User: A tryptophan sits on a strand in the binding site of my target, the ribosomal silencing factor RsfS from Staphylococcaceae. What makes a better minibinder for the surface around it?

Target: MQSKEVLELMVEACDDKRAADIKVYDVKETSPVTDYFVICHGNSERQAQAISDEVREVAHKNGLDISIEGQKQGKWILCDVGDVIVHIFQKTEREYYNLERLFKDAGDTIGG

Starting binder: MSIAEKLKELAKSYSTSPEDIEALKEIFKEDPKEAFEALMELAQDGKDLRNITKMMAAGPEIERELAQQ

Advisor: That tryptophan is W76, and the 69-residue binder meets it and its neighbors mainly through helices 3 and 4. All structures and binding outcomes here are computed predictions, not measurements. Each design is built on the current lead and compared with it, beginning with your starting binder.

User: What does M56I do?

Advisor: Binder M56, on helix 4, rests against target W76 and L99. The substitution is predicted to destabilize the complex severely, and no reliable pose emerges. Isoleucine is shorter and branches near the backbone, so it may lack methionine's flexible reach.

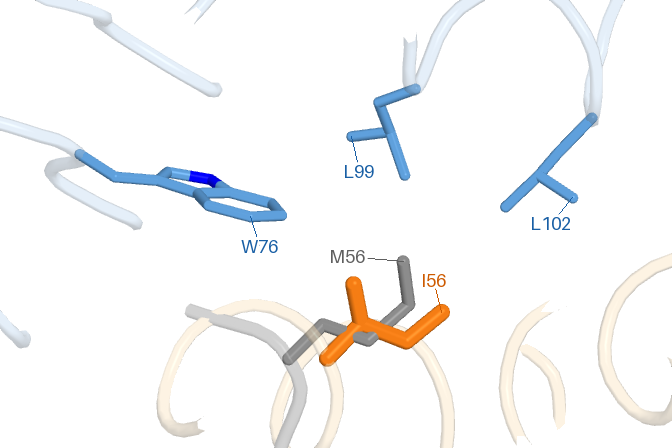
M56I is shown with the old side chain gray, the new one orange, and target W76, L99 and L102 blue. Throughout, dashed lines are the polar contacts of just the one model drawn; the description keeps to bonds found in a majority of the models.

User: How about F36Y+E37T+A43I?

Advisor: These lie on binder helix 3, where F36 touches target W76 and Y97, E37 forms a salt bridge with target R101, and A43 meets target L102. This design is a far poorer predicted binder. Its placement is uncertain, and the effects of the added hydroxyl, lost charge and extra bulk cannot be separated.

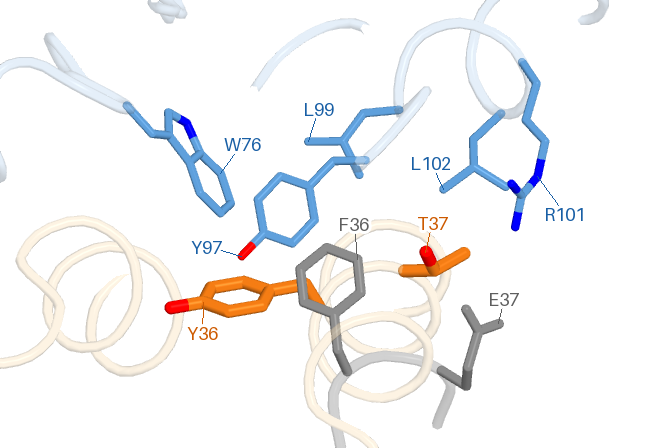
F36Y and E37T are shown with target W76, Y97 and R101.

User: And K54V?

Advisor: Binder K54, on helix 4, lies against target L78 and makes a salt bridge with target D80. Valine is expected to reduce affinity sharply. There is no dependable structure, but a short, neutral side chain would give up both the reach and the charge pairing.

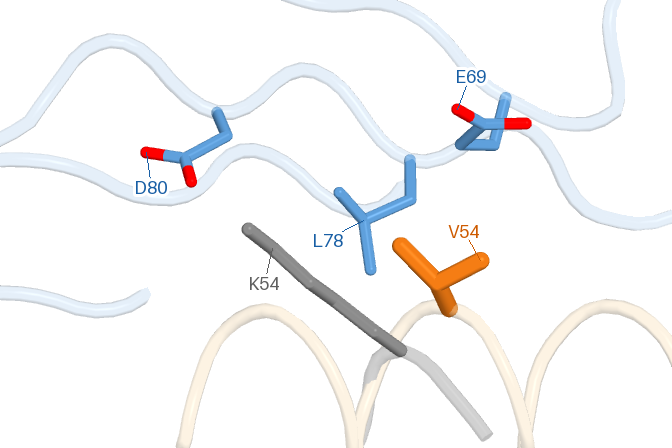
K54V appears beside target E69, L78 and D80.

User: What happens with F36L+M40F+K54L?

Advisor: Binder F36 touches target W76 and Y97, M40 on helix 3 covers target R101 and L102, and K54 pairs with target D80. The combination is predicted to diminish binding. It yields no trustworthy pose, and no single substitution can take the blame.

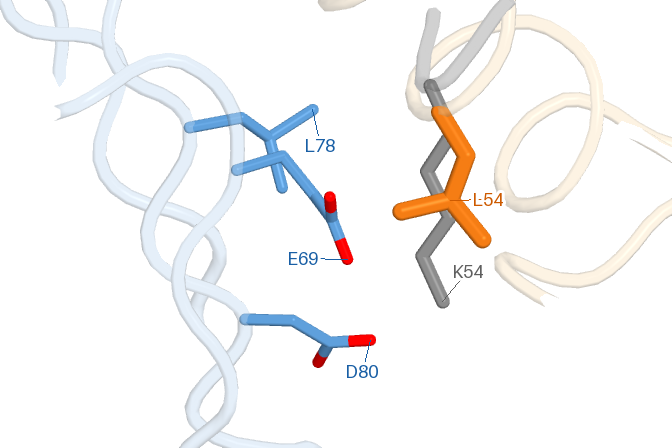
K54L is overlaid on the earlier pose, near target L78 and D80.

User: What about F36L+L49I+R64K?

Advisor: Besides binder F36 and its aromatic partners, this involves two helix 4 residues: L49, nestled against target V27 and F37, and R64, which grazes target Q73. The set is predicted to be strongly deleterious, with no clear binding mode. Each swap keeps its broad chemical class, so shape may matter at one or more of these positions.

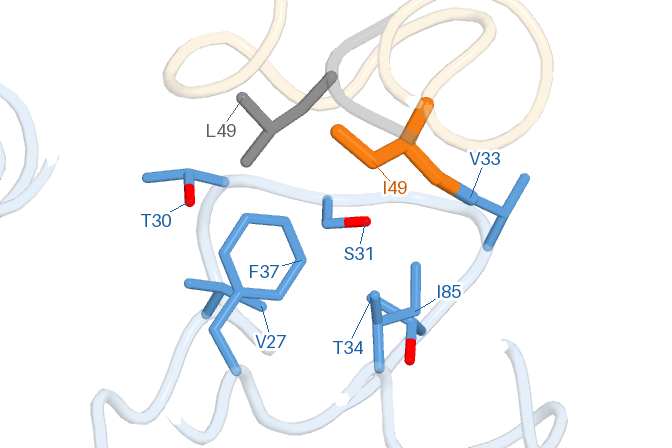
L49I is shown among target V27, V33, F37 and I85.

User: How does A57D fare?

Advisor: Binder A57, on helix 4, sits against target W76 and L78. Aspartate is predicted to destabilize the complex greatly. The geometry is unresolved, but a short acid would plausibly be unwelcome beside those hydrophobic groups and the target's nearby E69.

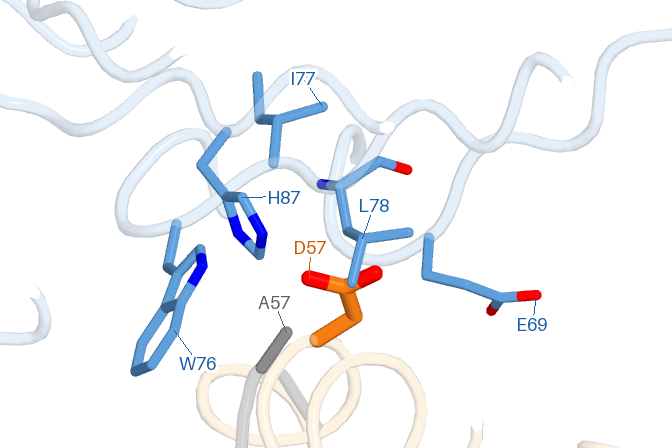
A57D is laid onto the earlier pose, with target E69, W76 and L78.

User: And K54L by itself?

Advisor: This replaces the binder lysine that contacts target L78 and D80. The result is a much poorer predicted binder, lacking a credible pose. Valine and leucine both fall short, suggesting that hydrophobic contact cannot replace the salt bridge. Why the earlier triple containing K54L suffers less is unexplained.

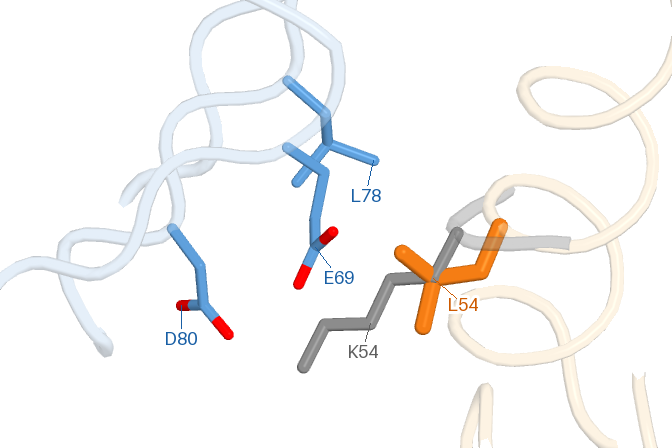
K54L is drawn with target E69, L78 and D80.

User: What comes of L49F+R50E+E61L?

Advisor: On binder helix 4, L49 touches target V27 and F37, R50 pairs with target D80 while leaning on I85, and E61 meets target Q73. Together the substitutions are expected to reduce affinity steeply, and the pose is uncertain. An acid facing target D80 could be repelled, though that change is not isolated.

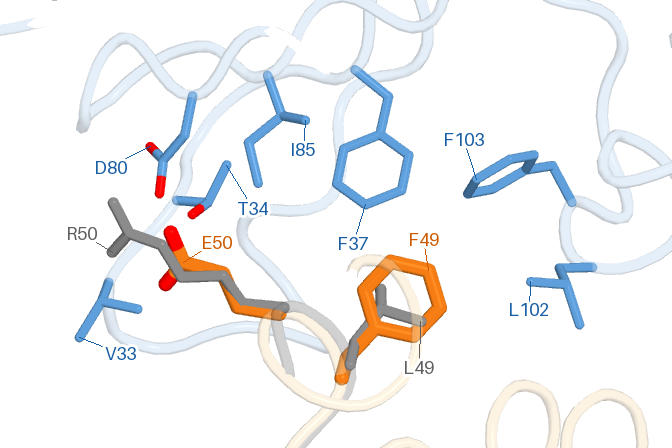
L49F and R50E are overlaid on the earlier pose, near target F37, D80 and I85.

User: What does Q44K do?

Advisor: Binder Q44, on helix 3, only brushes target L102. Lysine is predicted to boost binding greatly, and this design becomes the current lead. K44 still makes just glancing contact there. Elsewhere, binder P60 gains contact with target K75 and binder M56 loses target L99, shifts that do not explain so large a gain.

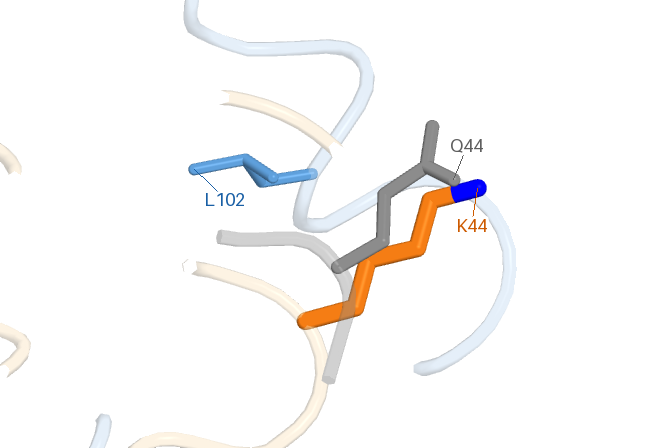
Q44K is shown next to target L102.

User: With K44 carried forward, what about A57R?

Advisor: The binder's alanine tucks against target W76 and L78. Arginine is predicted to be highly deleterious in this lead, and no reliable pose results. Its long side chain may be hard to accommodate with the surrounding residues as they are.

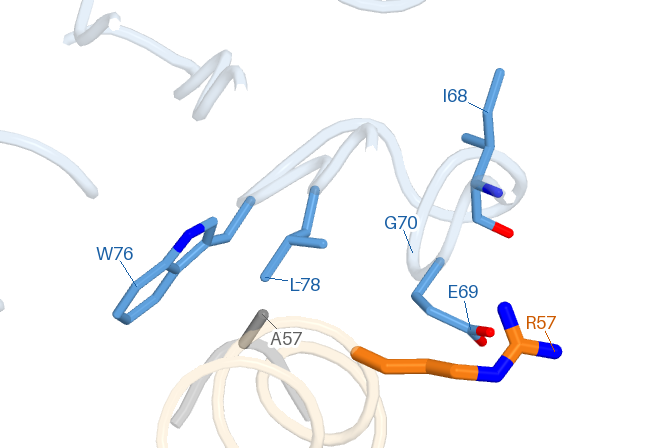
A57R is laid onto the earlier pose, beside target E69, W76 and L78.

User: And F36L+D45E+E63K?

Advisor: Binder F36 contacts target W76 and Y97, while D45 on helix 3 skims target T30 and E63 on helix 4 skims target Y97. This set is predicted to diminish binding drastically, leaving the arrangement undefined. Every design replacing F36 loses ground, which hints that its ring matters, but it never changes alone.

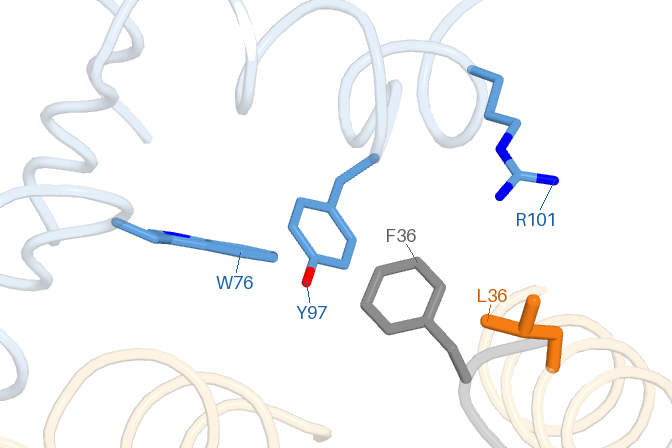
F36L is overlaid on the earlier pose, with target W76, Y97 and R101.

User: How does M40Y compare?

Advisor: In the current lead, binder M40 touches target L99, R101 and L102. Tyrosine makes a poorer predicted binder. It keeps the latter two contacts and hydrogen bonds to the backbone of target R101, but no longer meets L99. Binder M56 regains target L99, while binder P60 loses target K75. The rigid ring may shift the packing at a cost that the hydrogen bond does not repay.

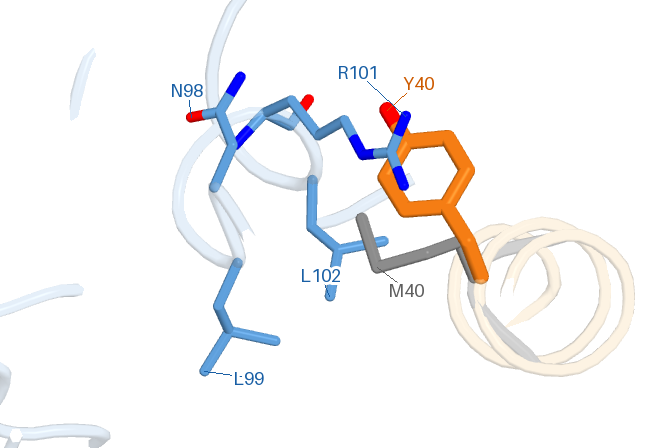
M40Y appears with target L99, R101 and L102.

User: What about A43Q?

Advisor: Binder A43 presents its methyl group to target L102. Glutamine is predicted to destabilize the complex markedly. No dependable pose is available, though a larger side chain may simply crowd this close contact.

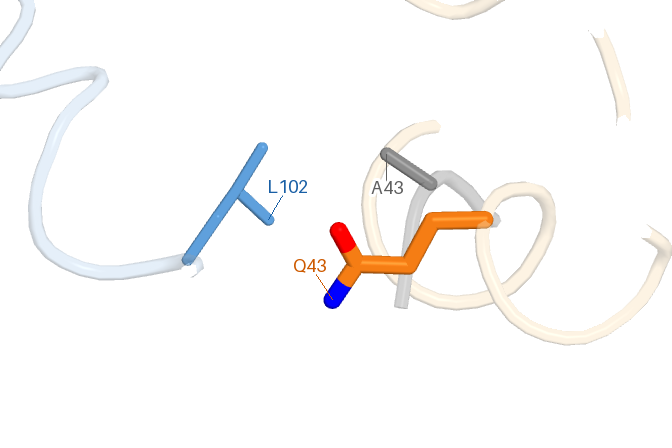
A43Q is laid onto the earlier pose, next to target L102.

User: What happens with D45E+A57R+P60A?

Advisor: Binder D45 grazes target T30, A57 meets target W76 and L78, and P60 on helix 4 touches target K75, W76 and Y97. The combination is expected to enhance affinity, so all three join K44 in the current lead.

Binder R57 now lies along target W76 and forms a salt bridge with target E69, which loses its hydrogen bond to binder T16. A60 keeps target W76 and Y97, and E45 has no lasting contact. Binder R64 gains packing against target K75 and a salt bridge to E93. Since A57R alone is predicted to be deleterious, context matters. Removing proline may let helix 4 settle so that arginine fits, but neither companion substitution is isolated.

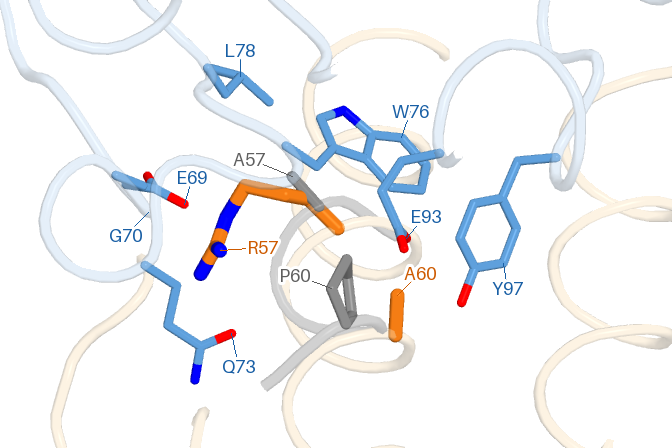
A57R and P60A are shown with target E69, W76, E93 and Y97.

User: From there, what does E61Y do?

Advisor: Binder E61 rests against target Q73. Tyrosine is predicted to diminish binding. It still touches Q73, but binder R64 loses its hydrogen bond to that residue and sits close to the like charge of target K75. The glutamate may help position R64 and offset that positive charge.

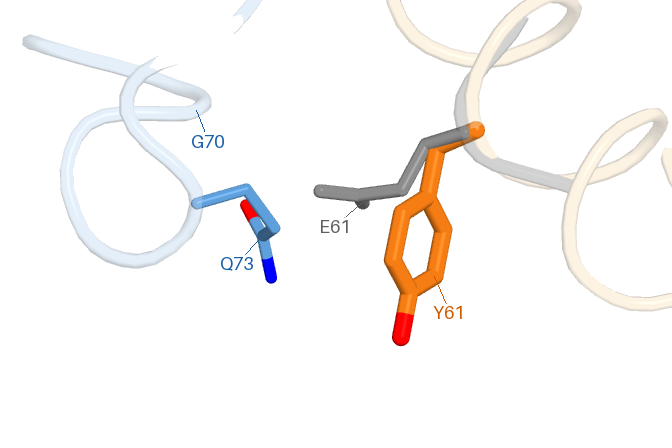
E61Y is drawn beside target G70 and Q73.

User: And M56I in this lead?

Advisor: Binder M56 here spans target W76 and L99. Isoleucine is expected to reduce affinity, and it retains only W76. Binder F36 also loses target W76, L49 trades target V27 for F103, and R50 picks up target V33. Both M56I designs fit the idea that methionine's reach suits this spot.

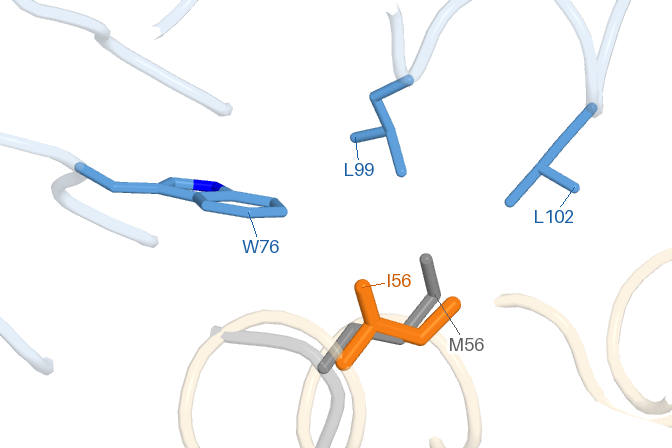
M56I appears with target W76, L99 and L102.

User: How about A43V?

Advisor: Binder A43 still faces target L102. Valine is predicted to be deleterious, even though it keeps that contact and both it and binder L49 reach target F103. More contact need not mean a better fit, and even modest bulk may disturb how helix 3 sits.

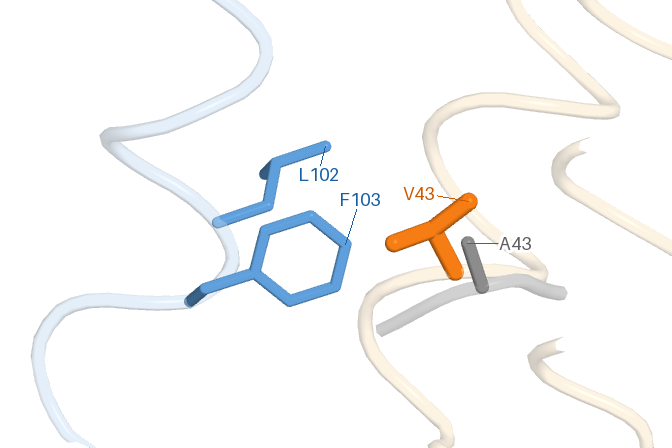
A43V is shown against target L102 and F103.

User: What does T16N+M40Y+A43K give?

Advisor: Binder T16, in a loop, touches target E69, M40 covers target R101 and L102, and A43 meets target L102. This design is a poorer predicted binder than the current lead. N16 hydrogen bonds to target E69 and K43 to the backbone of target R101, while positions 40 and 43 keep their packing partners. Binder T53 and E63 add hydrogen bonds to target H87 and Y97, respectively, and M56 reaches target L102. Such polar bonds must compete with water, and may not offset the bulk at 40 and 43.

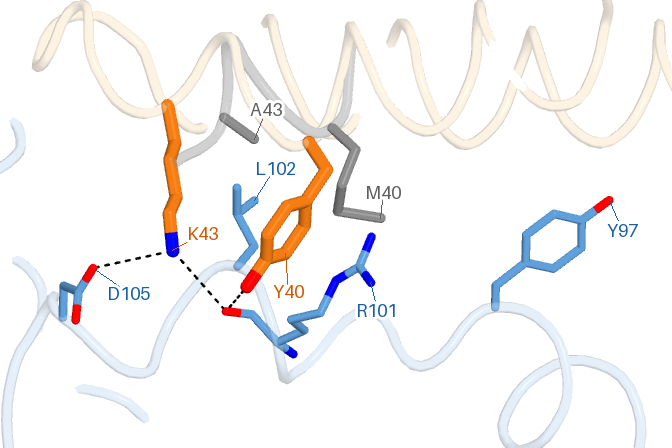
M40Y and A43K are drawn with target Y97, R101 and L102.

User: Which design is best overall?

Advisor: Q44K+D45E+A57R+P60A is a far better predicted binder than the start, and its interface is modelled with confidence.

Its sequence is: MSIAEKLKELAKSYSTSPEDIEALKEIFKEDPKEAFEALMELAKEGKDLRNITKMMRAGAEIERELAQQ

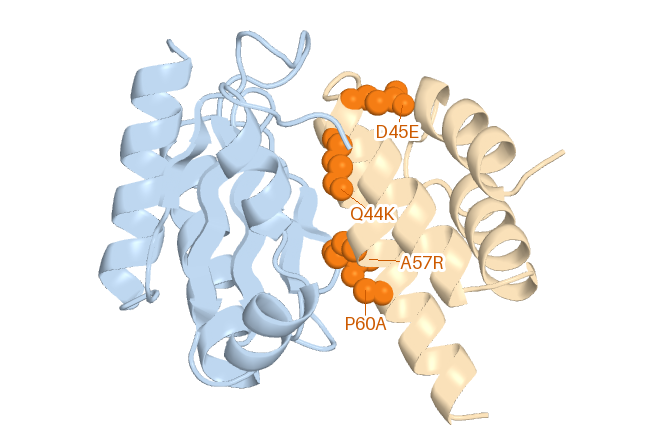
The whole final complex shows the target in pale blue and the binder in pale orange, with side chains that differ from the start as orange spheres.

User: So what does this target want from a binder?

Advisor: The predictions favor a closely fitted, largely hydrophobic center. Binder F36, M56 and A60 gather around target W76, binder L49 and T53 cover target F37, and a flexible M40 and small A43 meet target L102.

Around that center, they favor long, positive side chains facing the target's acids: binder R50 and K54 at D80, R57 at E69, and R64 at E93. R57 is favored only in the company of E45 and A60. Lysine at binder position 44 brings a large predicted gain that its contacts leave unexplained.

On the binder, the predictions argue against anything larger than alanine at 43, isoleucine at 56, tyrosine at 40 or 61, aspartate at 57, and hydrophobic replacements for K54. Extra hydrogen bonds alone do not ensure better predicted binding.